A binder for this site on fibroblast growth factor has to handle two kinds of chemistry: a hydrophobic patch rich in leucine, and a polar stretch bearing lysine, arginine and aspartate. Covering the first sheds water favorably, while covering the second is costly unless its charges find partners.

Target sequence: MFSSSHRVKLQLQAEERGVVSIKGVSANRFLAMKEDGRLLALKCATEECFFFERLESNNYNTYRSRKYSDWYVALKRTGQYKPGPKTGPGQKAILFLPMSAKS

Starting nanobody: QVQLVETGGGLVQPGGSLRLSCAASGFTFDFDLMGWARQVPGKGLEWVSYIIDDDYIYYQSSVKGRFTISRDNAKSTVYLQMNSLKPEDTAVYYCAREPMLLFPLLGGEGLDYWGQGTQVTVSS

This is the structural model for those sequences.
């Protein structure tokens, strides 16, 4: 899903219908969104690690924080993420190509 | 090489003011999180205030209304104006930079950069 020149592999794990966690495979850490809108990588999946995965009408996926439900995972062209409060529907930065997970 | 140098700490009475400065070099100043964290005696490290993209500003609730963060991109400097200081603000204050890079974060490569810290002591 999130491929880069750093060769970081990600795994989406289905937690329930339409809800995933996002794990860096090598680091074995889960993406978390904090109450201030920063992203962290945690050893254990907590409530802050769960995201609604939605296939949008343009065939991209969005990942919206379940705990902070107005905020999305968003990636700028620079490789930097946007803090949750600066994210919202309609932004290109929240759109991700669907991931082909093999494990 | 990334360098962050803090100045402006010291001893001040309760109710007093200090202005911290952080001179930054070795990176493009205008595309990341810059801010201030503090190490309070007996507690862990905590974010005090930070600024992203010159327009998103965070303040910890205990300092909101008393502290003001700003940055001067022409001087590659971040400032923390600390007013109405209280004894509980006593800490070592660190200038910090977070590149906010999603993939290094998930790859386990923490690239946060910290200065050496400046002591702020608030006591009568």
């Amino acid at each position: 899903m999130f491929s880069s020149s750093h060769r970081v592999k990600l795994q989406l794990q289905a937690e329930e219908r339409g809800v995933v966690s996002i794990k860096g495979v090598s680091a074995n850490r889960f993406l978390a969104m904090k109450e201030d809108g920063r992203l962290l990588a945690l050893k254990c999946a907590t409530e802050e690690c769960f995201f609604f995965e939605r296939l949008e009408s343009n065939n991209y996926n969005t990942y919206r924080s379940r705990k902070y439900s107005d905020w999305y995972v968003a990636l700028k062209r620079t490789g930097q993420y946007k803090p949750g409060p600066k994210t919202g529907p309609g932004q290109k930065a929240i759109l991700f190509l669907p991931m082909s997970a093999k494990s | 090489q990334v360098q962050l140098v803090e100045t402006g700490g010291g001893l001040v009475q309760p109710g007093g003011s200090l202005r911290l400065s952080c001179a930054a070099s070795g990176f493009t100043f205008d595309f990341d999180l810059m801010g201030w964290a503090r190490q309070v005696p007996g507690k862990g490290l905590e974010w005090v205030s930070y600024i992203i993209d010159d327009d998103y500003i965070y303040y910890q609730s205990s300092v909101k209304g008393r502290f003001t963060i700003s940055r001067d991109n022409a001087k590659s400097t971040v400032y923390l104006q600390m007013n109405s200081l209280k004894p509980e603000d006593t800490a070592v204050y660190y200038c910090a930079r977070e590149p906010m890079l999603l993939f290094p974060l998930l790859g386990g490569e923490g690239l946060d950069y910290w200065g050496q810290g400046t002591q702020v002591t608030v006591s009568s």

Every structure and binding effect here is computed, not measured. Numbering runs sequentially along each chain, without an antibody scheme.

At the start, the binder's CDR3 loop lays L102, F103, L105 and L106 over the hydrophobic patch, while its D53, D55 and E98 pair with target K76, K86 and R38 respectively. Each variant applies script-chosen swaps to the best binder so far, the incumbent, and they carry forward only if it wins.

## Variant 1

After Y to W at position 50, L to Y at 101 and G to S at 107, the binder is predicted to bind more loosely. The original Y50 hydrogen-bonds to target D36, and L101 rests on target G79 and Q80. No reliable pose emerges to explain the loss.

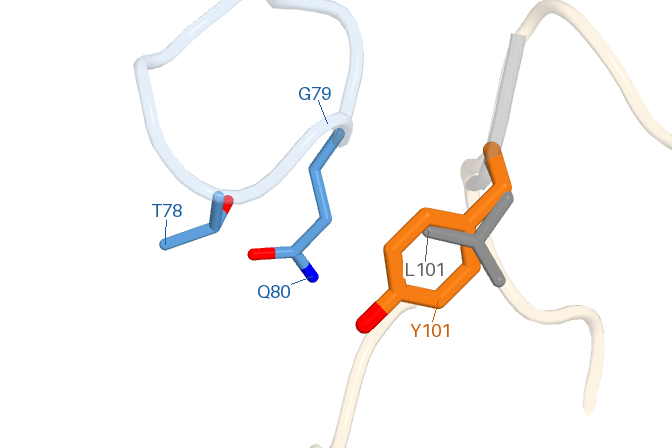
L to Y at 101 beside target T78, G79 and Q80, with the old side chain gray, the new orange and the target blue. Only one of the repeated predictions is pictured each time, with dashes for its possible hydrogen bonds; a bond that most other predictions lack is treated as absent in the text.

## Variant 2

Swapping F to H at position 31, D to N at 32 and M to F at 100 sharply reduces predicted binding. Binder M100 lies against target Y81, where a rigid ring may fit poorly, though the new contacts are unknown.

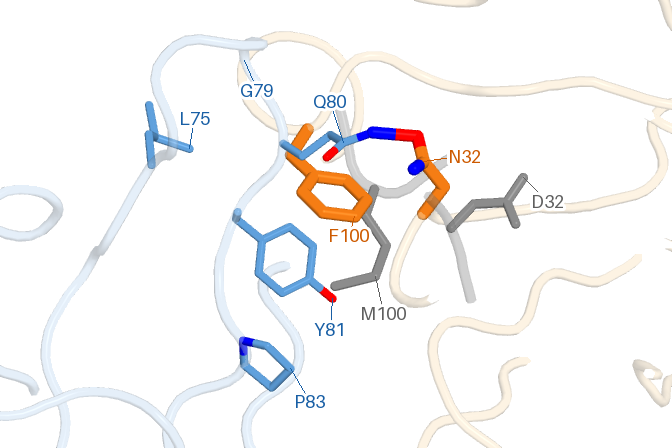
M to F at 100 and D to N at 32, near target Q80 and Y81.

## Variant 3

Modelled binding after Y to R at position 50, E to Q at 98 and L to N at 106 is far weaker. The pose is uncertain, but target R38 loses its acidic partner and target L10 and L31 a hydrophobic one, both plausible costs.

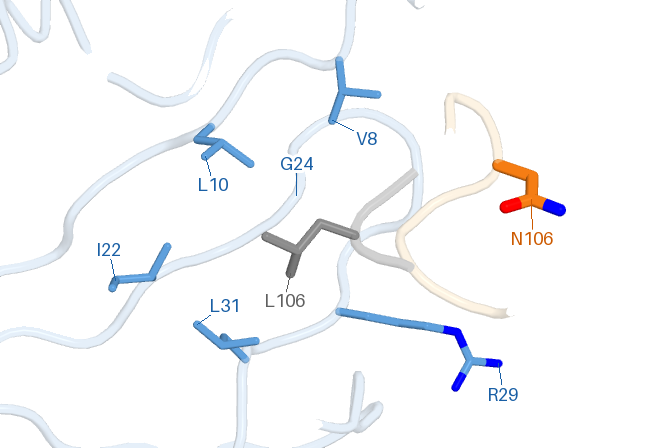
L to N at 106, overlaid on the incumbent's pose near target L10 and L31.

## Variant 4

With F to E at position 31, Y to P at 50 and Y to W at 58, the binder is expected to underperform the incumbent badly. Both tyrosines contact target D36, and proline may distort the strand supporting them. No dependable structure confirms this.

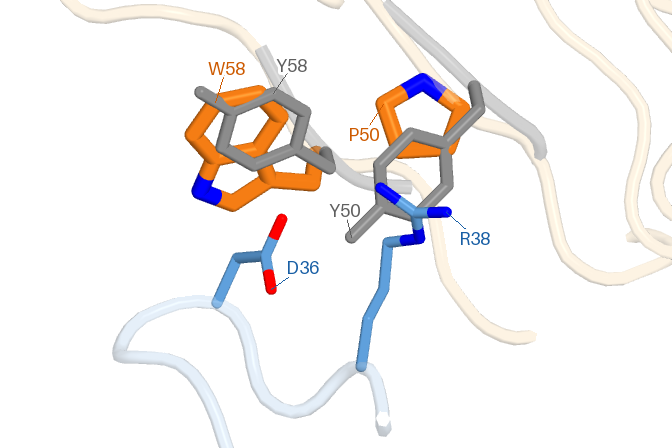
Y to P at 50 and Y to W at 58, overlaid near target D36 and R38.

## Variant 5

After D to N at position 32, E to W at 98 and L to Q at 102, computed binding moves steeply downward. The variant cannot be placed reliably, but it gives up the charge facing target R38 and the leucine against target L31 and L75.

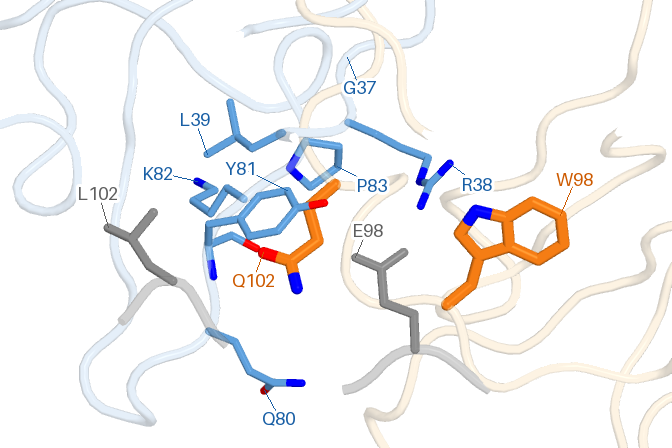
L to Q at 102 and E to W at 98, overlaid near target R38 and Y81.

## Variant 6

After I to V at position 52, P to E at 99 and L to I at 106, the binder is predicted to hold much more loosely. Binder P99 hydrogen-bonds through its backbone to target Q80 and may brace CDR3, though the new geometry is unresolved.

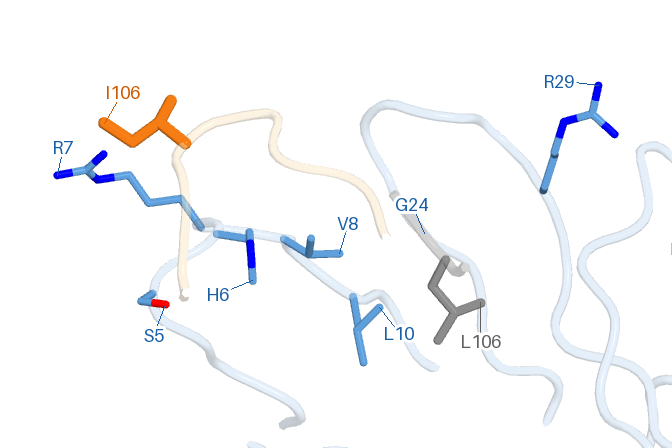
L to I at 106, overlaid near target V8, L10 and G24.

## Variant 7

Swapping I to V at position 52, D to N at 55 and L to I at 101 greatly reduces modelled binding. Neutralizing binder D55 removes its salt bridge to target K86, a possible cause that no trustworthy pose confirms.

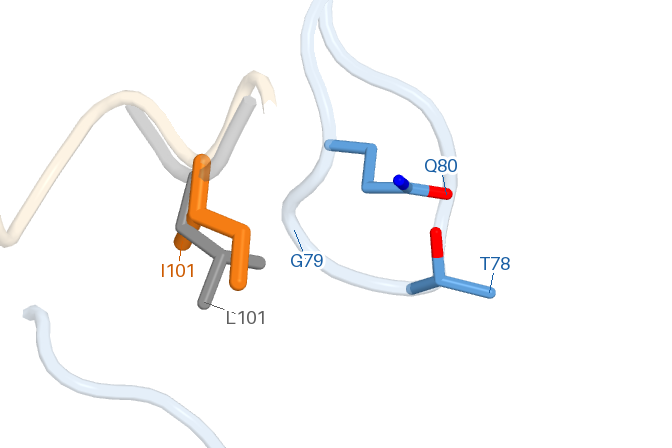
L to I at 101 beside target G79 and Q80.

## Variant 8

Predicted binding after F to Y at position 31, I to W at 52 and L to M at 102 is weaker. Binder I52 sits against target P83, where tryptophan might be too bulky, but its placement is uncertain.

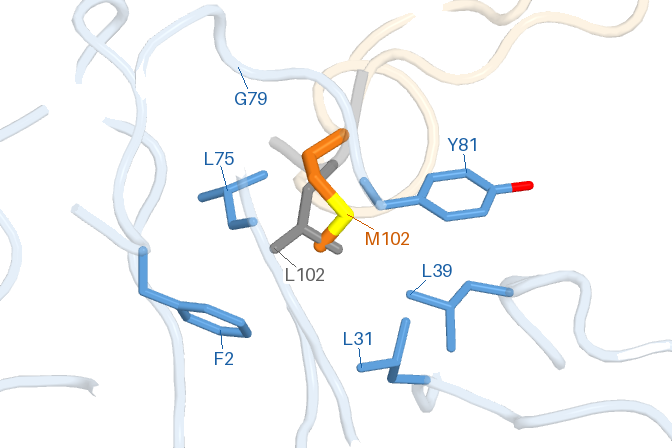
L to M at 102 among target L31, L75 and Y81.

## Variant 9

With F to V at position 31, D to R at 32 and E to R at 98, the binder is expected to trail the incumbent by far. No clear pose forms. Reversing the charge at 98 plausibly turns attraction to target R38 into repulsion.

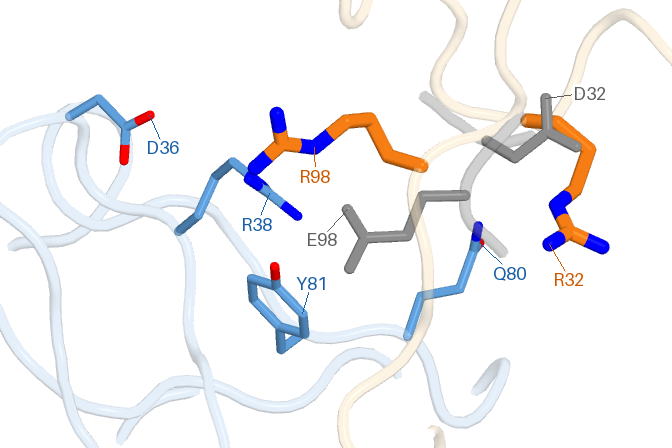
E to R at 98 and D to R at 32, overlaid near target R38 and Q80.

## Variant 10

After Y to H at position 58, L to F at 105 and G to E at 108, computed binding falls sharply. Binder L105 nestles against target L39, L40 and A41, which a ring could crowd, although the new arrangement is unknown.

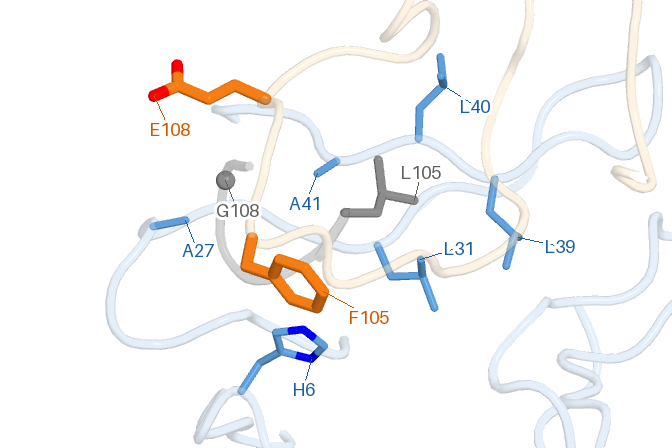
L to F at 105 and G to E at 108, overlaid near target A27, L39 and A41.

## Variant 11

After F to E at position 31, I to D at 52 and L to Y at 101, the binder is predicted to bind much tighter. All three carry forward.

Binder D52 keeps the contact with target P83 and adds a salt bridge to K86, which binder D55 releases. E31 retains the backbone hydrogen bond to target Q80, and Y101 still covers target G79 and Q80. As nearby hydrogen bonds reshuffle, binder D54 pairs with target K76. Extra negative charge probably suits these lysines, though no swap can be credited alone.

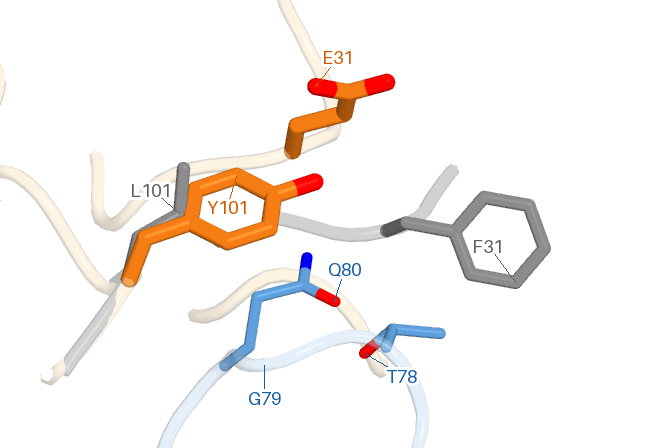
L to Y at 101 and F to E at 31, beside target G79 and Q80.

## Variant 12

Swapping M to G at position 100, Y to L at 101 and F to L at 103 cuts predicted binding far below the new incumbent's. The pose is unresolved, but smaller side chains probably cover less of target Q80, Y81 and the V8, L10 and L75 patch.

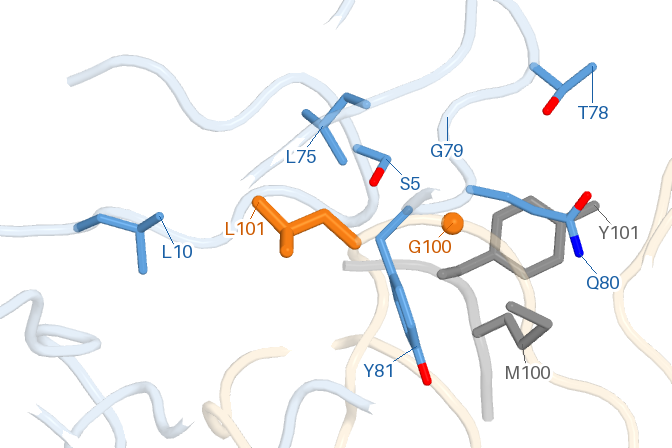
Y to L at 101 and M to G at 100, near target G79, Q80 and Y81.

## Variant 13

Modelled binding after M to G at position 100, G to S at 107 and G to K at 108 is much weaker. The original glycines only graze the target, whereas M100 covers target Q80, Y81 and P83. Losing that cover is a suspect, with no settled pose to check.

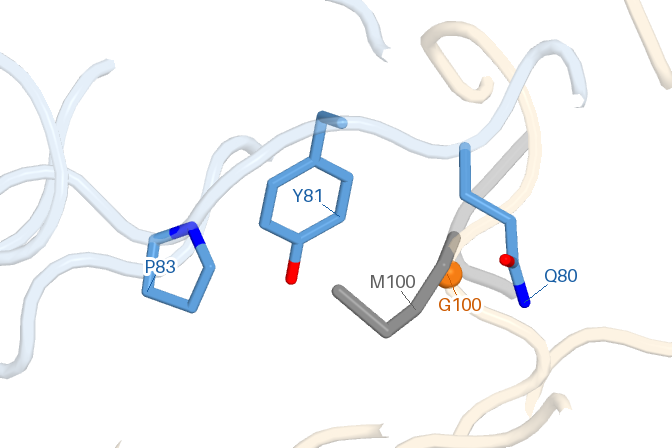
M to G at 100 beside target Q80, Y81 and P83.

## Variant 14

With Y to W at position 50, P to A at 104 and G to S at 107, the binder is predicted to outperform the incumbent, and replaces it.

The larger W50 still hydrogen-bonds to target D36 and lies against R38, but also reaches target P83. Binder A104, like the proline, makes no lasting contact, and S107 only brushes target S26 and A27. The broader ring is a plausible, unisolated contributor. Every swap from variant 1 is now in the incumbent, so their effect appears to depend on the surrounding sequence.

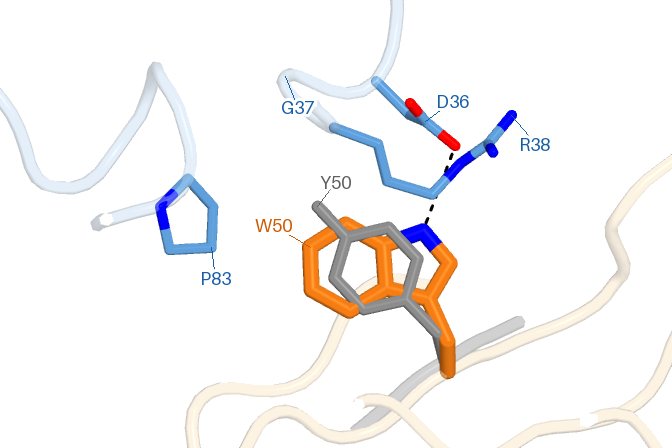
Y to W at 50 among target D36, R38 and P83.

## Variant 15

After W to Y at position 50, Y to E at 101 and L to G at 105, computed binding drops steeply. Position 50 loses target P83, E101 scarcely meets target G79 and Q80, and G105 abandons target L39 and Y81. Thinner packing probably accounts for the drop.

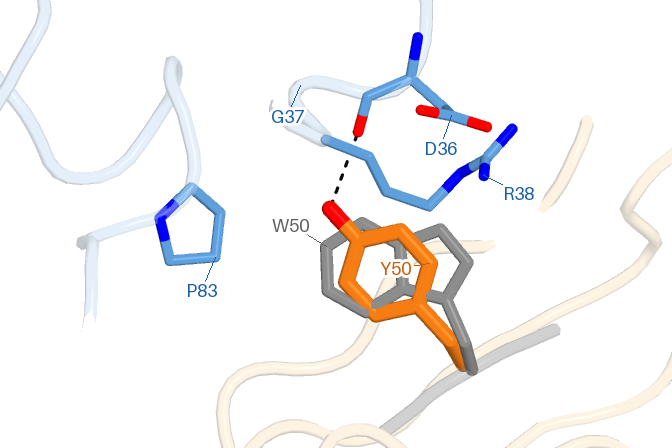
W to Y at 50 among target D36, R38 and P83.

## Variant 16

After W to Y at position 50, M to G at 100 and Y to A at 101, the binder is expected to bind more loosely. Binder G100 keeps the backbone hydrogen bond to target Y81, but all three positions shed packing, suggesting that the side chains matter too.

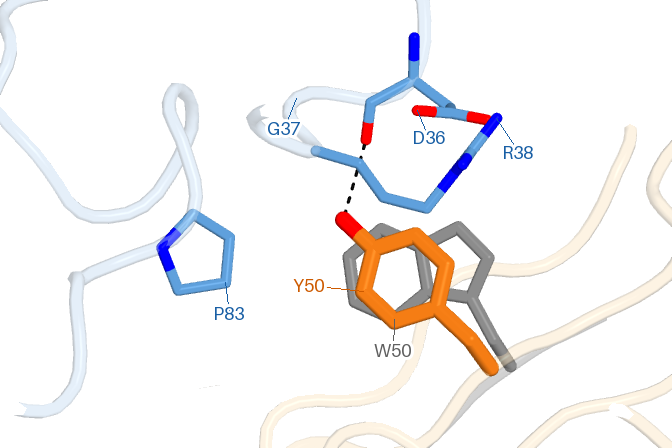
W to Y at 50 beside target D36, G37, R38 and P83.

## Variant 17

Swapping D to Y at position 54, Y to E at 101 and L to P at 105 severely reduces predicted binding. Binder D54 pairs with target K86 in the incumbent, so a charge partner goes along with two packing side chains. The uncertain pose leaves the cause open.

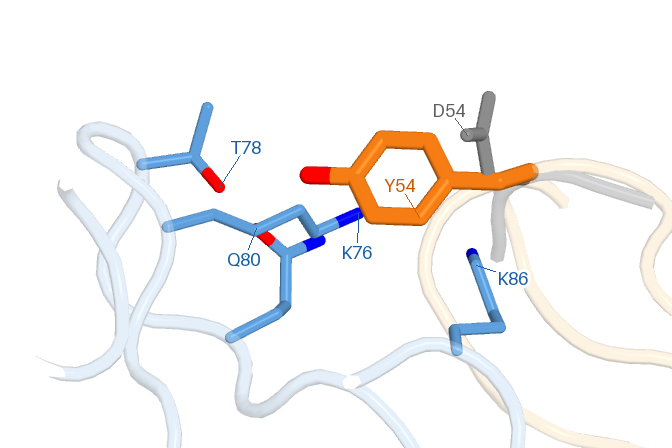
D to Y at 54, overlaid near target K76 and K86.

## Variant 18

Modelled binding after D to Q at position 53, Y to Q at 56 and Y to S at 101 is far weaker. Binder Q53 keeps target Q80 but loses the K76 salt bridge, and S101 hardly reaches the target. Binder Q56 leaves target P85 and hydrogen-bonds to K86, while binder D52 and D54 lose their bridges to that lysine. Neutral hydrogen bonding appears not to compensate.

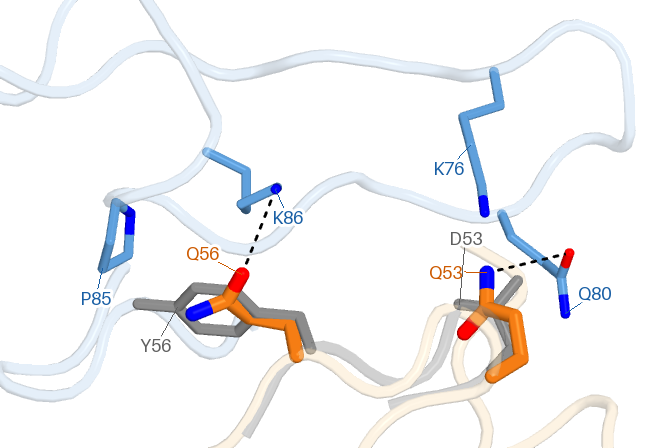
D to Q at 53 and Y to Q at 56, near target K76, Q80, P85 and K86.

## What this target wants

The best design is variant 14, which includes the swaps from variant 11 and is predicted to bind far better than the start.

Final sequence: QVQLVETGGGLVQPGGSLRLSCAASGFTFDEDLMGWARQVPGKGLEWVSWIDDDDYIYYQSSVKGRFTISRDNAKSTVYLQMNSLKPEDTAVYYCAREPMYLFALLSGEGLDYWGQGTQVTVSS

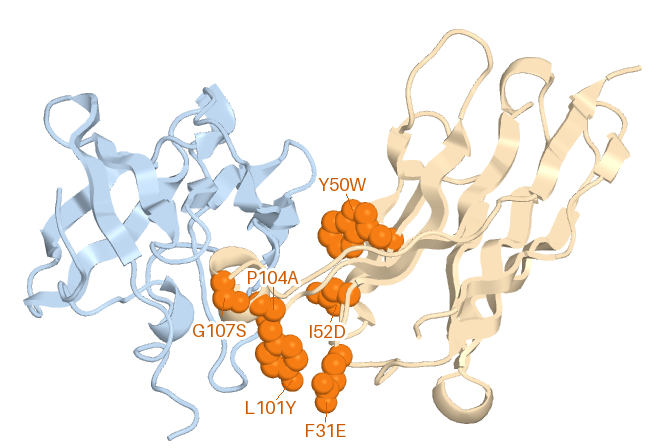
The final complex, with the target pale blue, the binder pale orange and side chains differing from the start as orange spheres.

The predictions favor acids facing the target's positive charges: binder D52, D53 and D54 for target K76 and K86, and binder E98 for target R38. They also favor broad aromatic side chains, with W50 spanning target D36, R38 and P83, Y56 against target P85 and K86, and Y101 over target G79 and Q80.

In CDR3, they favor hydrophobic M100, L102, F103, L105 and L106 across the target's leucine-rich patch and Y81. Binder M100 and L102 also anchor the loop through backbone hydrogen bonds.

Variants that shrink these CDR3 side chains, make them polar or remove the interface acids all fare worse in the predictions. Because the swaps always come in groups, these preferences are firmer as a pattern than at any single position.